# Minibinder design review: a Bradyrhizobium response regulator

The target is a response regulator from Bradyrhizobium sp.

Target sequence: MRSIFAVGTSAQTDRDAHMPQMLEHLRILVVEDEYFLANDLARALTSEGADVIGPAATACEAFQLIDRGLDAVVLDIKLTDGQAFAIADELVRMHVPFAFATGYGPDTIPRRFRDVVRIDKPFDAGAVGSVIARLAAPRKPR

Starting binder: DEEEKEVLKMIKKKFTPEEWKKFLKQVNRYKEYLYKKNGKKRLTKSQLEKLEEHHRDFLEFLKR

Predicted structure:
């Protein structure tokens, strides 16, 4: 229902369940080991229509979920197990789009990921949704 | 403040000491997040009710 205030809501009857949501039908994995942040992000994405997979708190759990037909992944750089970049390498190999969630201070991201989009904490719900929608847009391999 | 302490005391009874340490660390990190997001360092009544209601979800999240 979040898109009801978008420019396209000039028709009142479009407020019902048929209003397209920004992330409708998208399967989004959240990898975040901070419970409350993970829950907030999952709820925000679900409110935009997404099917949130996880959230996964560890690399082990993330790897179990990575082959579930994901449209995009939000991946916290600072996972407690230190395995964020191993997950990122696998996402690149599988051609699954993803964004890094970055913390409050400087983070060292390996050069091989320098072009990966970053979403800074604290999360702006509208900005996160827009980034994820753009990431999940169909990409044609070259 | 006093409401937050009372709810946290109730939740603490549902955890082992080790689970409580992890929970409190998560709560404190979330408060820092909220402060940066909207300038508030205290949990709202609604957030406190969610913490009490969903403490089992937190335990499940940590056991993975």
């Amino acid at each position: 229902m979040r898109s009801i205030f978008a420019v396209g809501t000039s028709a009142q009857t479009d407020r019902d369940a048929h209003m397209p949501q920004m992330l409708e039908h998208l399967r989004i994995l959240v990898v975040e080991d901070e419970y409350f942040l993970a829950n907030d992000l999952a709820r925000a994405l679900t409110s935009e229509g997404a099917d949130v997979i996880g959230p996964a708190a560890t690399a082990c759990e993330a790897f179990q979920l990575i082959d579930r037909g994901l449209d995009a992944v939000v991946l916290d750089i600072k996972l407690t197990d230190g395995q964020a970049f191993a997950i990122a390498d696998e996402l690149v190999r599988m051609h699954v789009p993803f964004a890094f969630a970055t913390g409050y201070g400087p983070d060292t991201i390996p050069r091989r990921f320098r072009d990966v989009v970053r979403i800074d904490k604290p999360f702006d719900a509208g900005a996160v949704g827009s980034v994820i929608a753009r990431l999940a847009a169909p990409r044609k391999p070259r | 403040d006093e409401e937050e302490k009372e709810v946290l005391k109730m939740i603490k009874k549902k955890f082992t000491p080790e689970e409580w340490k992890k929970f409190l660390k998560q709560v404190n990190r979330y408060k820092e997040y909220l402060y940066k997001k909207n300038g508030k360092k205290r949990l709202t009544k609604s957030q406190l009710e969610k913490l009490e209601e969903h403490h089992r979800d937190f335990l499940e999240f940590l056991k993975r």

Every structure and binding effect described here is computed rather than measured.

## 1. Q26A/K37L/H54D/D57N

Against the target, Q26A/K37L/H54D/D57N is predicted to perform better than the starting binder. D54, in helix 3, forms a salt bridge with target R43, where histidine only grazed target Y35. In helix 2, binder L37 reaches target F123 as well as P122. These gains plausibly outweigh the losses: A26 keeps target F36 but gives up glutamine's hydrogen bonds to the target's D33 and Y35 backbone, and N57 draws away from Y35. No edit can be credited alone. This candidate becomes the parent sequence.

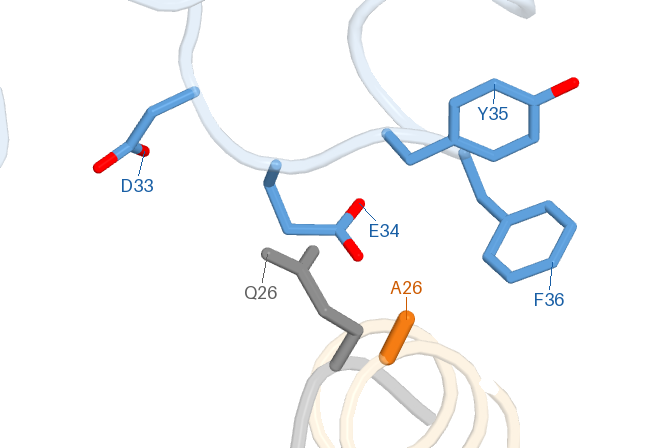
Q26A beside target D33, E34, Y35 and F36, with the old side chain gray, the new one orange and target residues blue. Here and below, any dashes link polar atoms that lie close in one sampled model; only those that persist from model to model count as bonds in the text.

## 2. L51Q/F61M

Note on L51Q/F61M: it greatly weakens predicted affinity, and no reliable complex emerges. In the parent sequence, L51 rests against target F36, and F61 against target Y35 and A57. A polar amide and a flexible, nonaromatic chain may cover this hydrophobic surface poorly. Neither edit is kept.

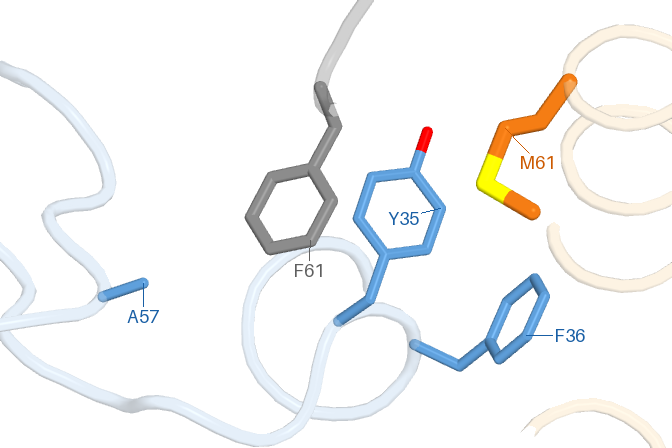
F61M overlaid on the parent pose, near target Y35, F36 and A57.

## 3. S46E/H55S

The modeled complex suggests that S46E/H55S tightens binding relative to the parent sequence. Neither helix 3 position touches the target consistently, before or after. Nearby, binder D54 gains contact with target F36 and N39, and binder K50 with target R43. The helix may be seated better, but any effect is indirect. Both edits carry forward.

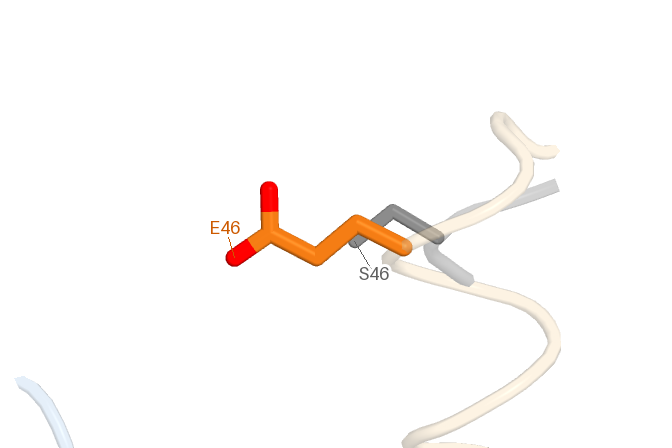
S46E, with no target residue close enough to be drawn.

## 4. L37K/D54Y/N57S/F61Y

The L37K/D54Y/N57S/F61Y candidate is predicted to perform far worse than the parent sequence. Y54 trades the salt bridge with target R43 for a hydrogen bond to target D40. Binder K37 hydrogen-bonds to the target's F123 backbone but loses leucine's packing against F123 and D124. S57 adds a hydrogen bond to target Y35, and Y61 keeps phenylalanine's contacts. The new polar bonds apparently do not make up for the losses, and the edits are dropped.

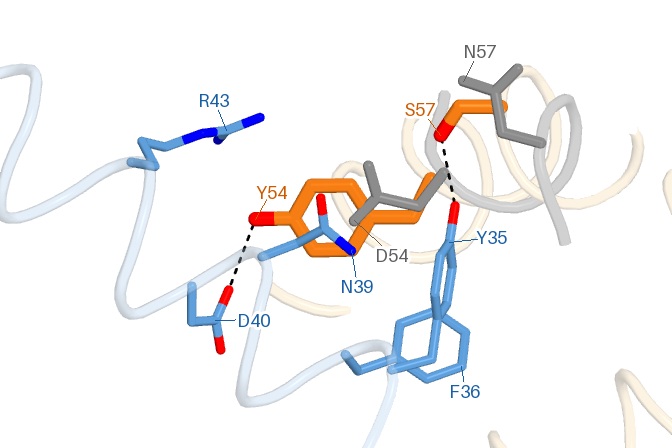
D54Y and N57S beside target Y35, F36, N39, D40 and R43.

## 5. A26G/V27M/Y30F

Modeling suggests that A26G/V27M/Y30F loosens binding sharply, leaving no dependable placement for the binder. All three helix 2 positions touch target F36 in the parent sequence. F30 lacks the hydroxyl that bonds to target D40, glycine tends to destabilize helices, and methionine may crowd the site. Any of these could be responsible. The parent sequence stands.

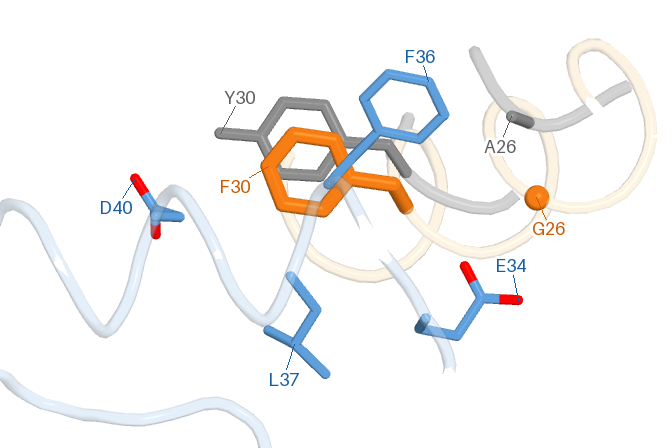
Y30F and A26G with target E34, F36, L37 and D40.

## 6. V27R/L51I/F61Y

Against the target, V27R/L51I/F61Y is predicted to outperform the parent sequence. R27 still lies against target F36, presumably through its aliphatic stem. I51 only brushes that ring, and Y61 keeps target Y35 but loses A57. The edited positions gain no contacts, so the benefit may arise elsewhere: binder K50 forms a salt bridge with target D40, and binder Y30 regains a contact with target L37 lost in candidate 1. All three edits enter the parent sequence.

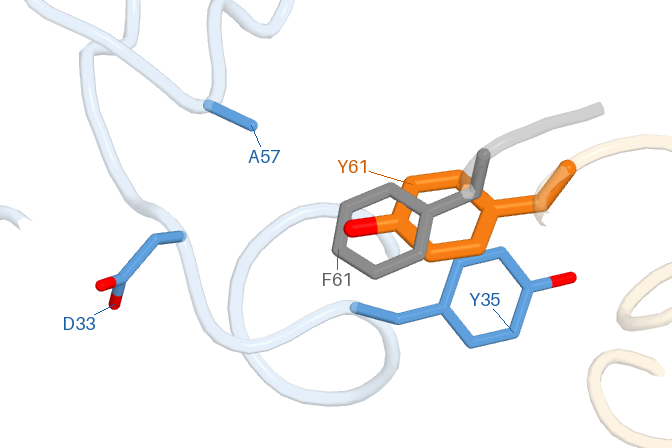
F61Y near target D33, Y35 and A57.

## 7. K36R/F58N

Note on K36R/F58N: it substantially lowers predicted affinity. Binder R36 reaches target Y104, where lysine only skimmed target P122. N58, however, loses the contact that phenylalanine makes with target Y35. Removing an aromatic partner from that tyrosine is the likelier cause, though the edits are not tested separately. Both are discarded.

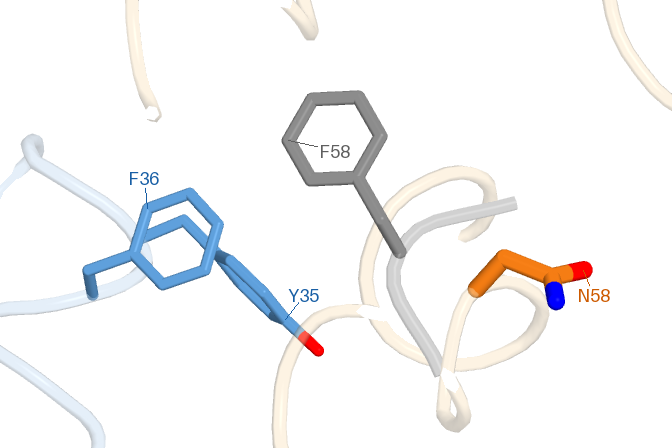
F58N beside target Y35 and F36.

## 8. R27H/L37F/R64F

The model suggests that R27H/L37F/R64F makes binding much looser, and it cannot settle on a complex. F64 cannot form arginine's salt bridge with target E61. Binder F37 may be too bulky for leucine's place against target P122, F123 and D124, and H27 may fit target F36 less well than flexible arginine. The parent sequence is retained.

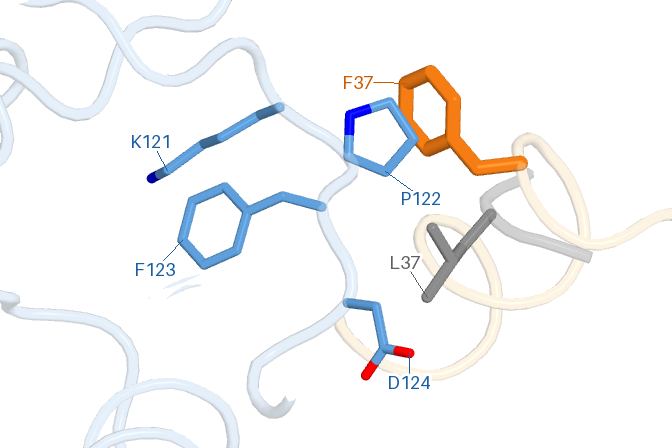
L37F overlaid on the parent pose, beside target K121, P122, F123 and D124.

## 9. R29K/Y30R/E52K/N57G

The R29K/Y30R/E52K/N57G candidate is expected to perform far below the parent sequence, with no trustworthy pose. R30 removes the ring that lies against target F36 and L37, along with its hydroxyl bond to target D40. K29 keeps the charge facing target E34, while positions 52 and 57 have little or no target contact to lose. Losing Y30 is a plausible cause, and glycine may also weaken helix 3. Nothing carries forward.

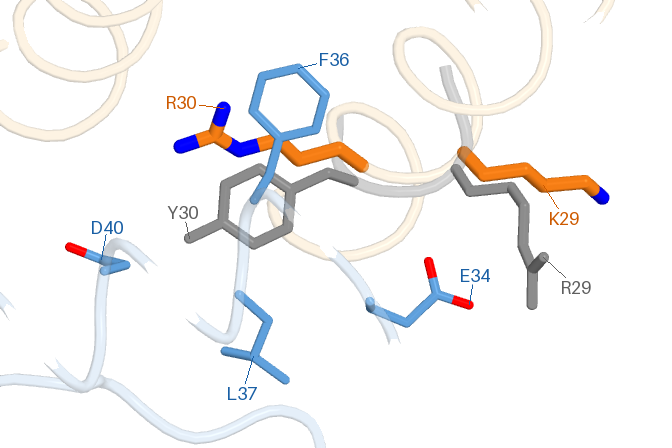
Y30R and R29K overlaid on the parent pose, with target E34, F36, L37 and D40.

## 10. R27L/L37Y/Y61L

Note on R27L/L37Y/Y61L: it markedly reduces computed affinity. L27 and L61 keep their respective partners, target F36 and Y35, but the binder shifts. Y37 now meets target G103, K121 and P122, leaving F123 and D124. Binder Y33 loses target P122 and its hydrogen bond to the F123 backbone, and the bridge from binder K50 to target D40 breaks. The larger ring at 37 may push helix 2 off this loop. The edits are not kept.

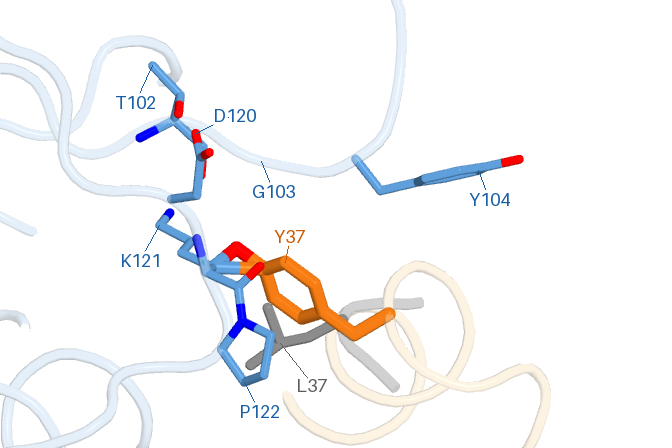
L37Y with the parent binder overlaid on the candidate's pose, near target G103, Y104, K121 and P122.

## 11. F23Y/D54E

The modeled complex suggests that F23Y/D54E loosens binding considerably. Y23 makes fuller contact with target F36, while binder R27 loses that ring. E54 preserves the salt bridge with target R43 and hydrogen-bonds to Y35 and N39, but no longer nestles against those two residues as aspartate does. The contacts do not clearly explain so large a drop, though side-chain length at 54 may matter as well as charge. The parent sequence stays.

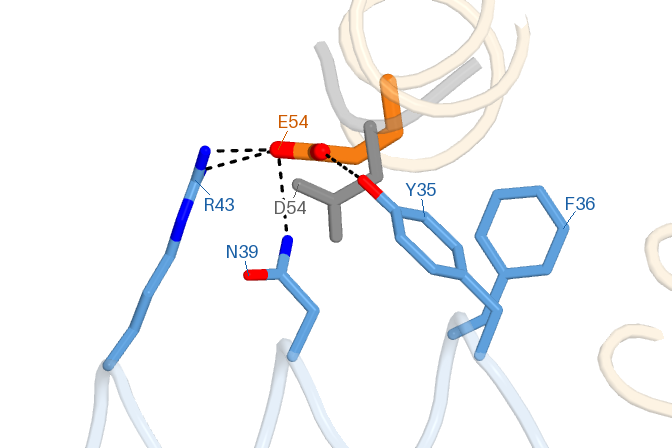
D54E among target Y35, F36, N39 and R43.

## 12. L37K/D54Y

Against the target, L37K/D54Y is predicted to perform far worse than the parent sequence. As in candidate 4, binder K37 exchanges packing along the target's loop for a hydrogen bond to the F123 backbone. Y54 bonds to target D40 and gives up the salt bridge with target R43. Binder E53 bridges to R43 instead, apparently without compensating. The pair is thus unfavorable even without N57S, and is set aside.

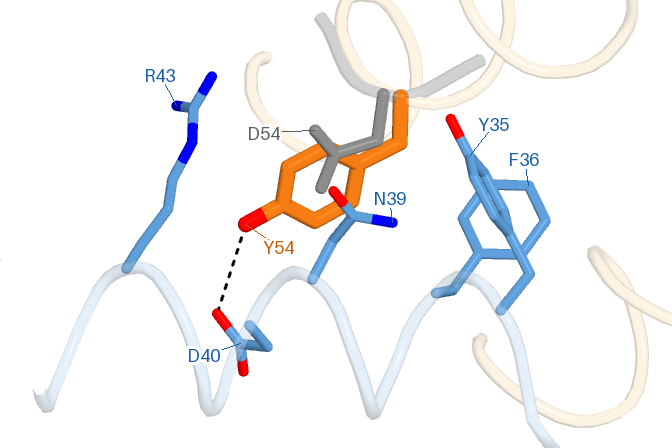
D54Y beside target Y35, F36, N39, D40 and R43.

## 13. R27H/R29A/F58Y

Note on R27H/R29A/F58Y: it severely weakens predicted affinity and leaves the binder's placement uncertain. A29 removes the salt bridge with target E34. H27 changes a partner of target F36, and Y58 adds a hydroxyl that may not fit beside target Y35. Their shares of the loss cannot be separated, and none is adopted.

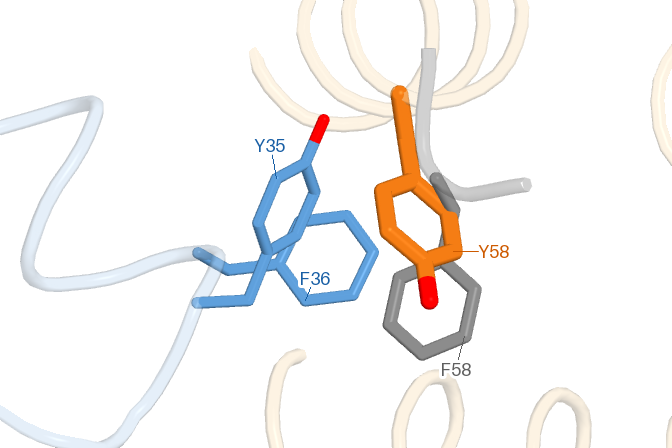
F58Y overlaid on the parent pose, near target Y35 and F36.

## 14. R29H/D54H

The modeled complex suggests that R29H/D54H binds far more loosely than the parent sequence. H29 keeps a hydrogen bond to target E34 but loses the salt bridge. H54 still touches target F36 and N39 but loses Y35 and the bridge to R43. Binder R64 also parts from target E61. Histidine, usually neutral, is probably a poor substitute for charged residues at these sites. Both edits are dropped.

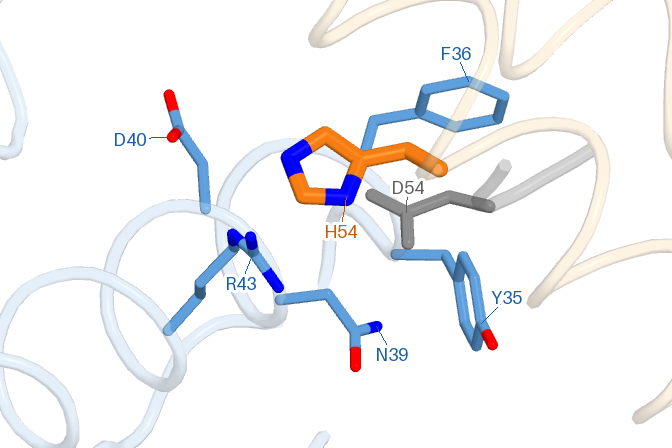
D54H with target Y35, F36, N39, D40 and R43.

## 15. D54Y/N57I

The D54Y/N57I candidate is computed to perform much worse than the parent sequence. I57 rests more fully against target Y35 than asparagine does. Y54 again bonds to target D40, but loses aspartate's contacts with Y35 and its salt bridge with R43. The bridge from binder R64 to target E61 also disappears. This result, with binder L37 intact, adds to the suspicion that tyrosine suits position 54 poorly. The parent sequence is unchanged.

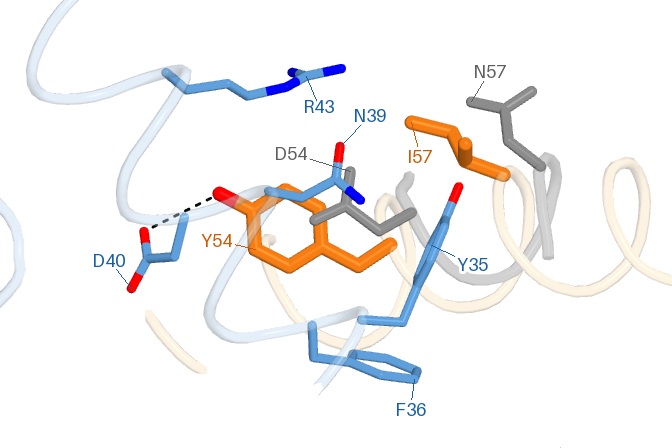
D54Y and N57I near target Y35, F36, N39, D40 and R43.

## 16. A26L/R29N/Y33V/Y61I

Note on A26L/R29N/Y33V/Y61I: it greatly lowers expected affinity, and no credible complex forms. In the parent sequence, Y33 spans target L37, K121 and P122 and hydrogen-bonds to the F123 backbone, a reach valine lacks. N29 removes the charge facing target E34, L26 may crowd target F36, and I61 takes a ring away from target Y35. Several losses may combine. No edit is retained.

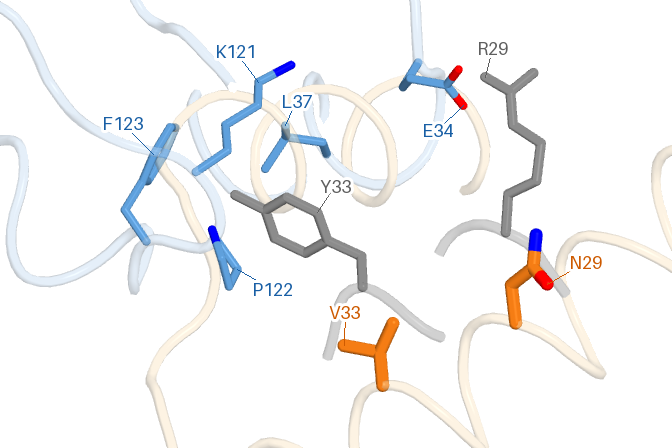
Y33V and R29N overlaid on the parent pose, with target E34, L37, K121, P122 and F123.

## 17. R27H/R29Y/Y33E/R64E

Modeling suggests that R27H/R29Y/Y33E/R64E loosens binding drastically, with no convincing pose. Y29 and E64 remove the positive charges paired with target E34 and E61, and E64 may repel its former partner. Binder E33 puts an acid where a ring lies against target L37 and P122. H27 again alters a partner of target F36. These edits are also discarded.

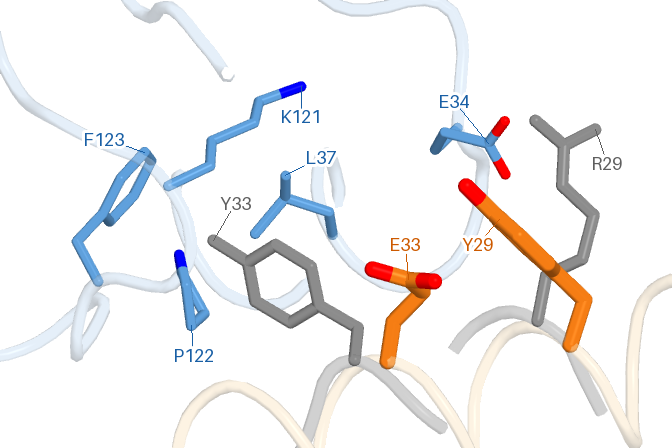
Y33E and R29Y overlaid on the parent pose, with target E34, L37, K121, P122 and F123.

## What the predictions favor

The best design is candidate 6, which carries Q26A/V27R/K37L/S46E/L51I/H54D/H55S/D57N/F61Y. It is predicted to bind far better than the starting binder, with a confidently modeled interface.

Final binder: DEEEKEVLKMIKKKFTPEEWKKFLKARNRYKEYLYKLNGKKRLTKEQLEKIEEDSRNFLEYLKR

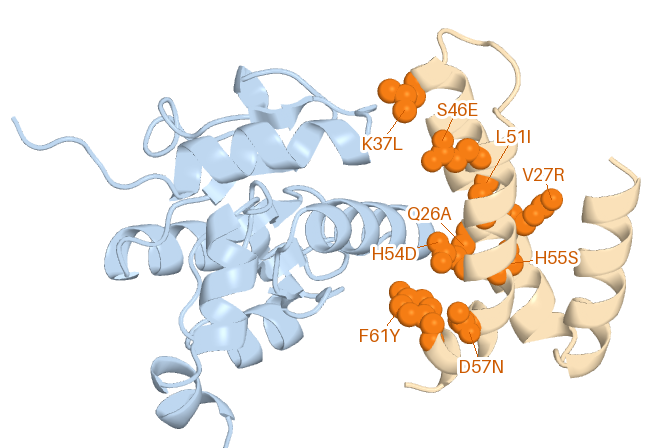
The final complex, with the target pale blue, the binder pale orange and side chains that differ from the start as orange spheres.

Every candidate combines edits, so preferences at single positions are inferences. The predictions favor covering the target's aromatic pair: binder A26, R27 and Y30 against F36, and binder F58 and Y61 against Y35. Tyrosine suits binder positions 30 and 33, supplying both a ring for packing and a hydrogen bond, to target D40 and the target's F123 backbone respectively. Binder position 37 favors leucine, a medium-sized aliphatic side chain, against the target's P122–D124 loop.

Around this core, the predictions favor complementary charges: binder R29 with target E34, binder K50 with target D40, and binder R64 with target E61. Position 54 favors aspartate, which is short enough to sit against target Y35, F36 and N39 while pairing with R43.

The changes to avoid, on this evidence, are longer or bulkier residues at binder position 54, lysine or aromatics at 37, removal of the rings at 30, 33, 58 and 61, and loss of the arginines at 29 and 64. Extra hydrogen bonds are not predicted to help in the candidates that give up hydrophobic packing or a salt bridge at position 54 in exchange for them.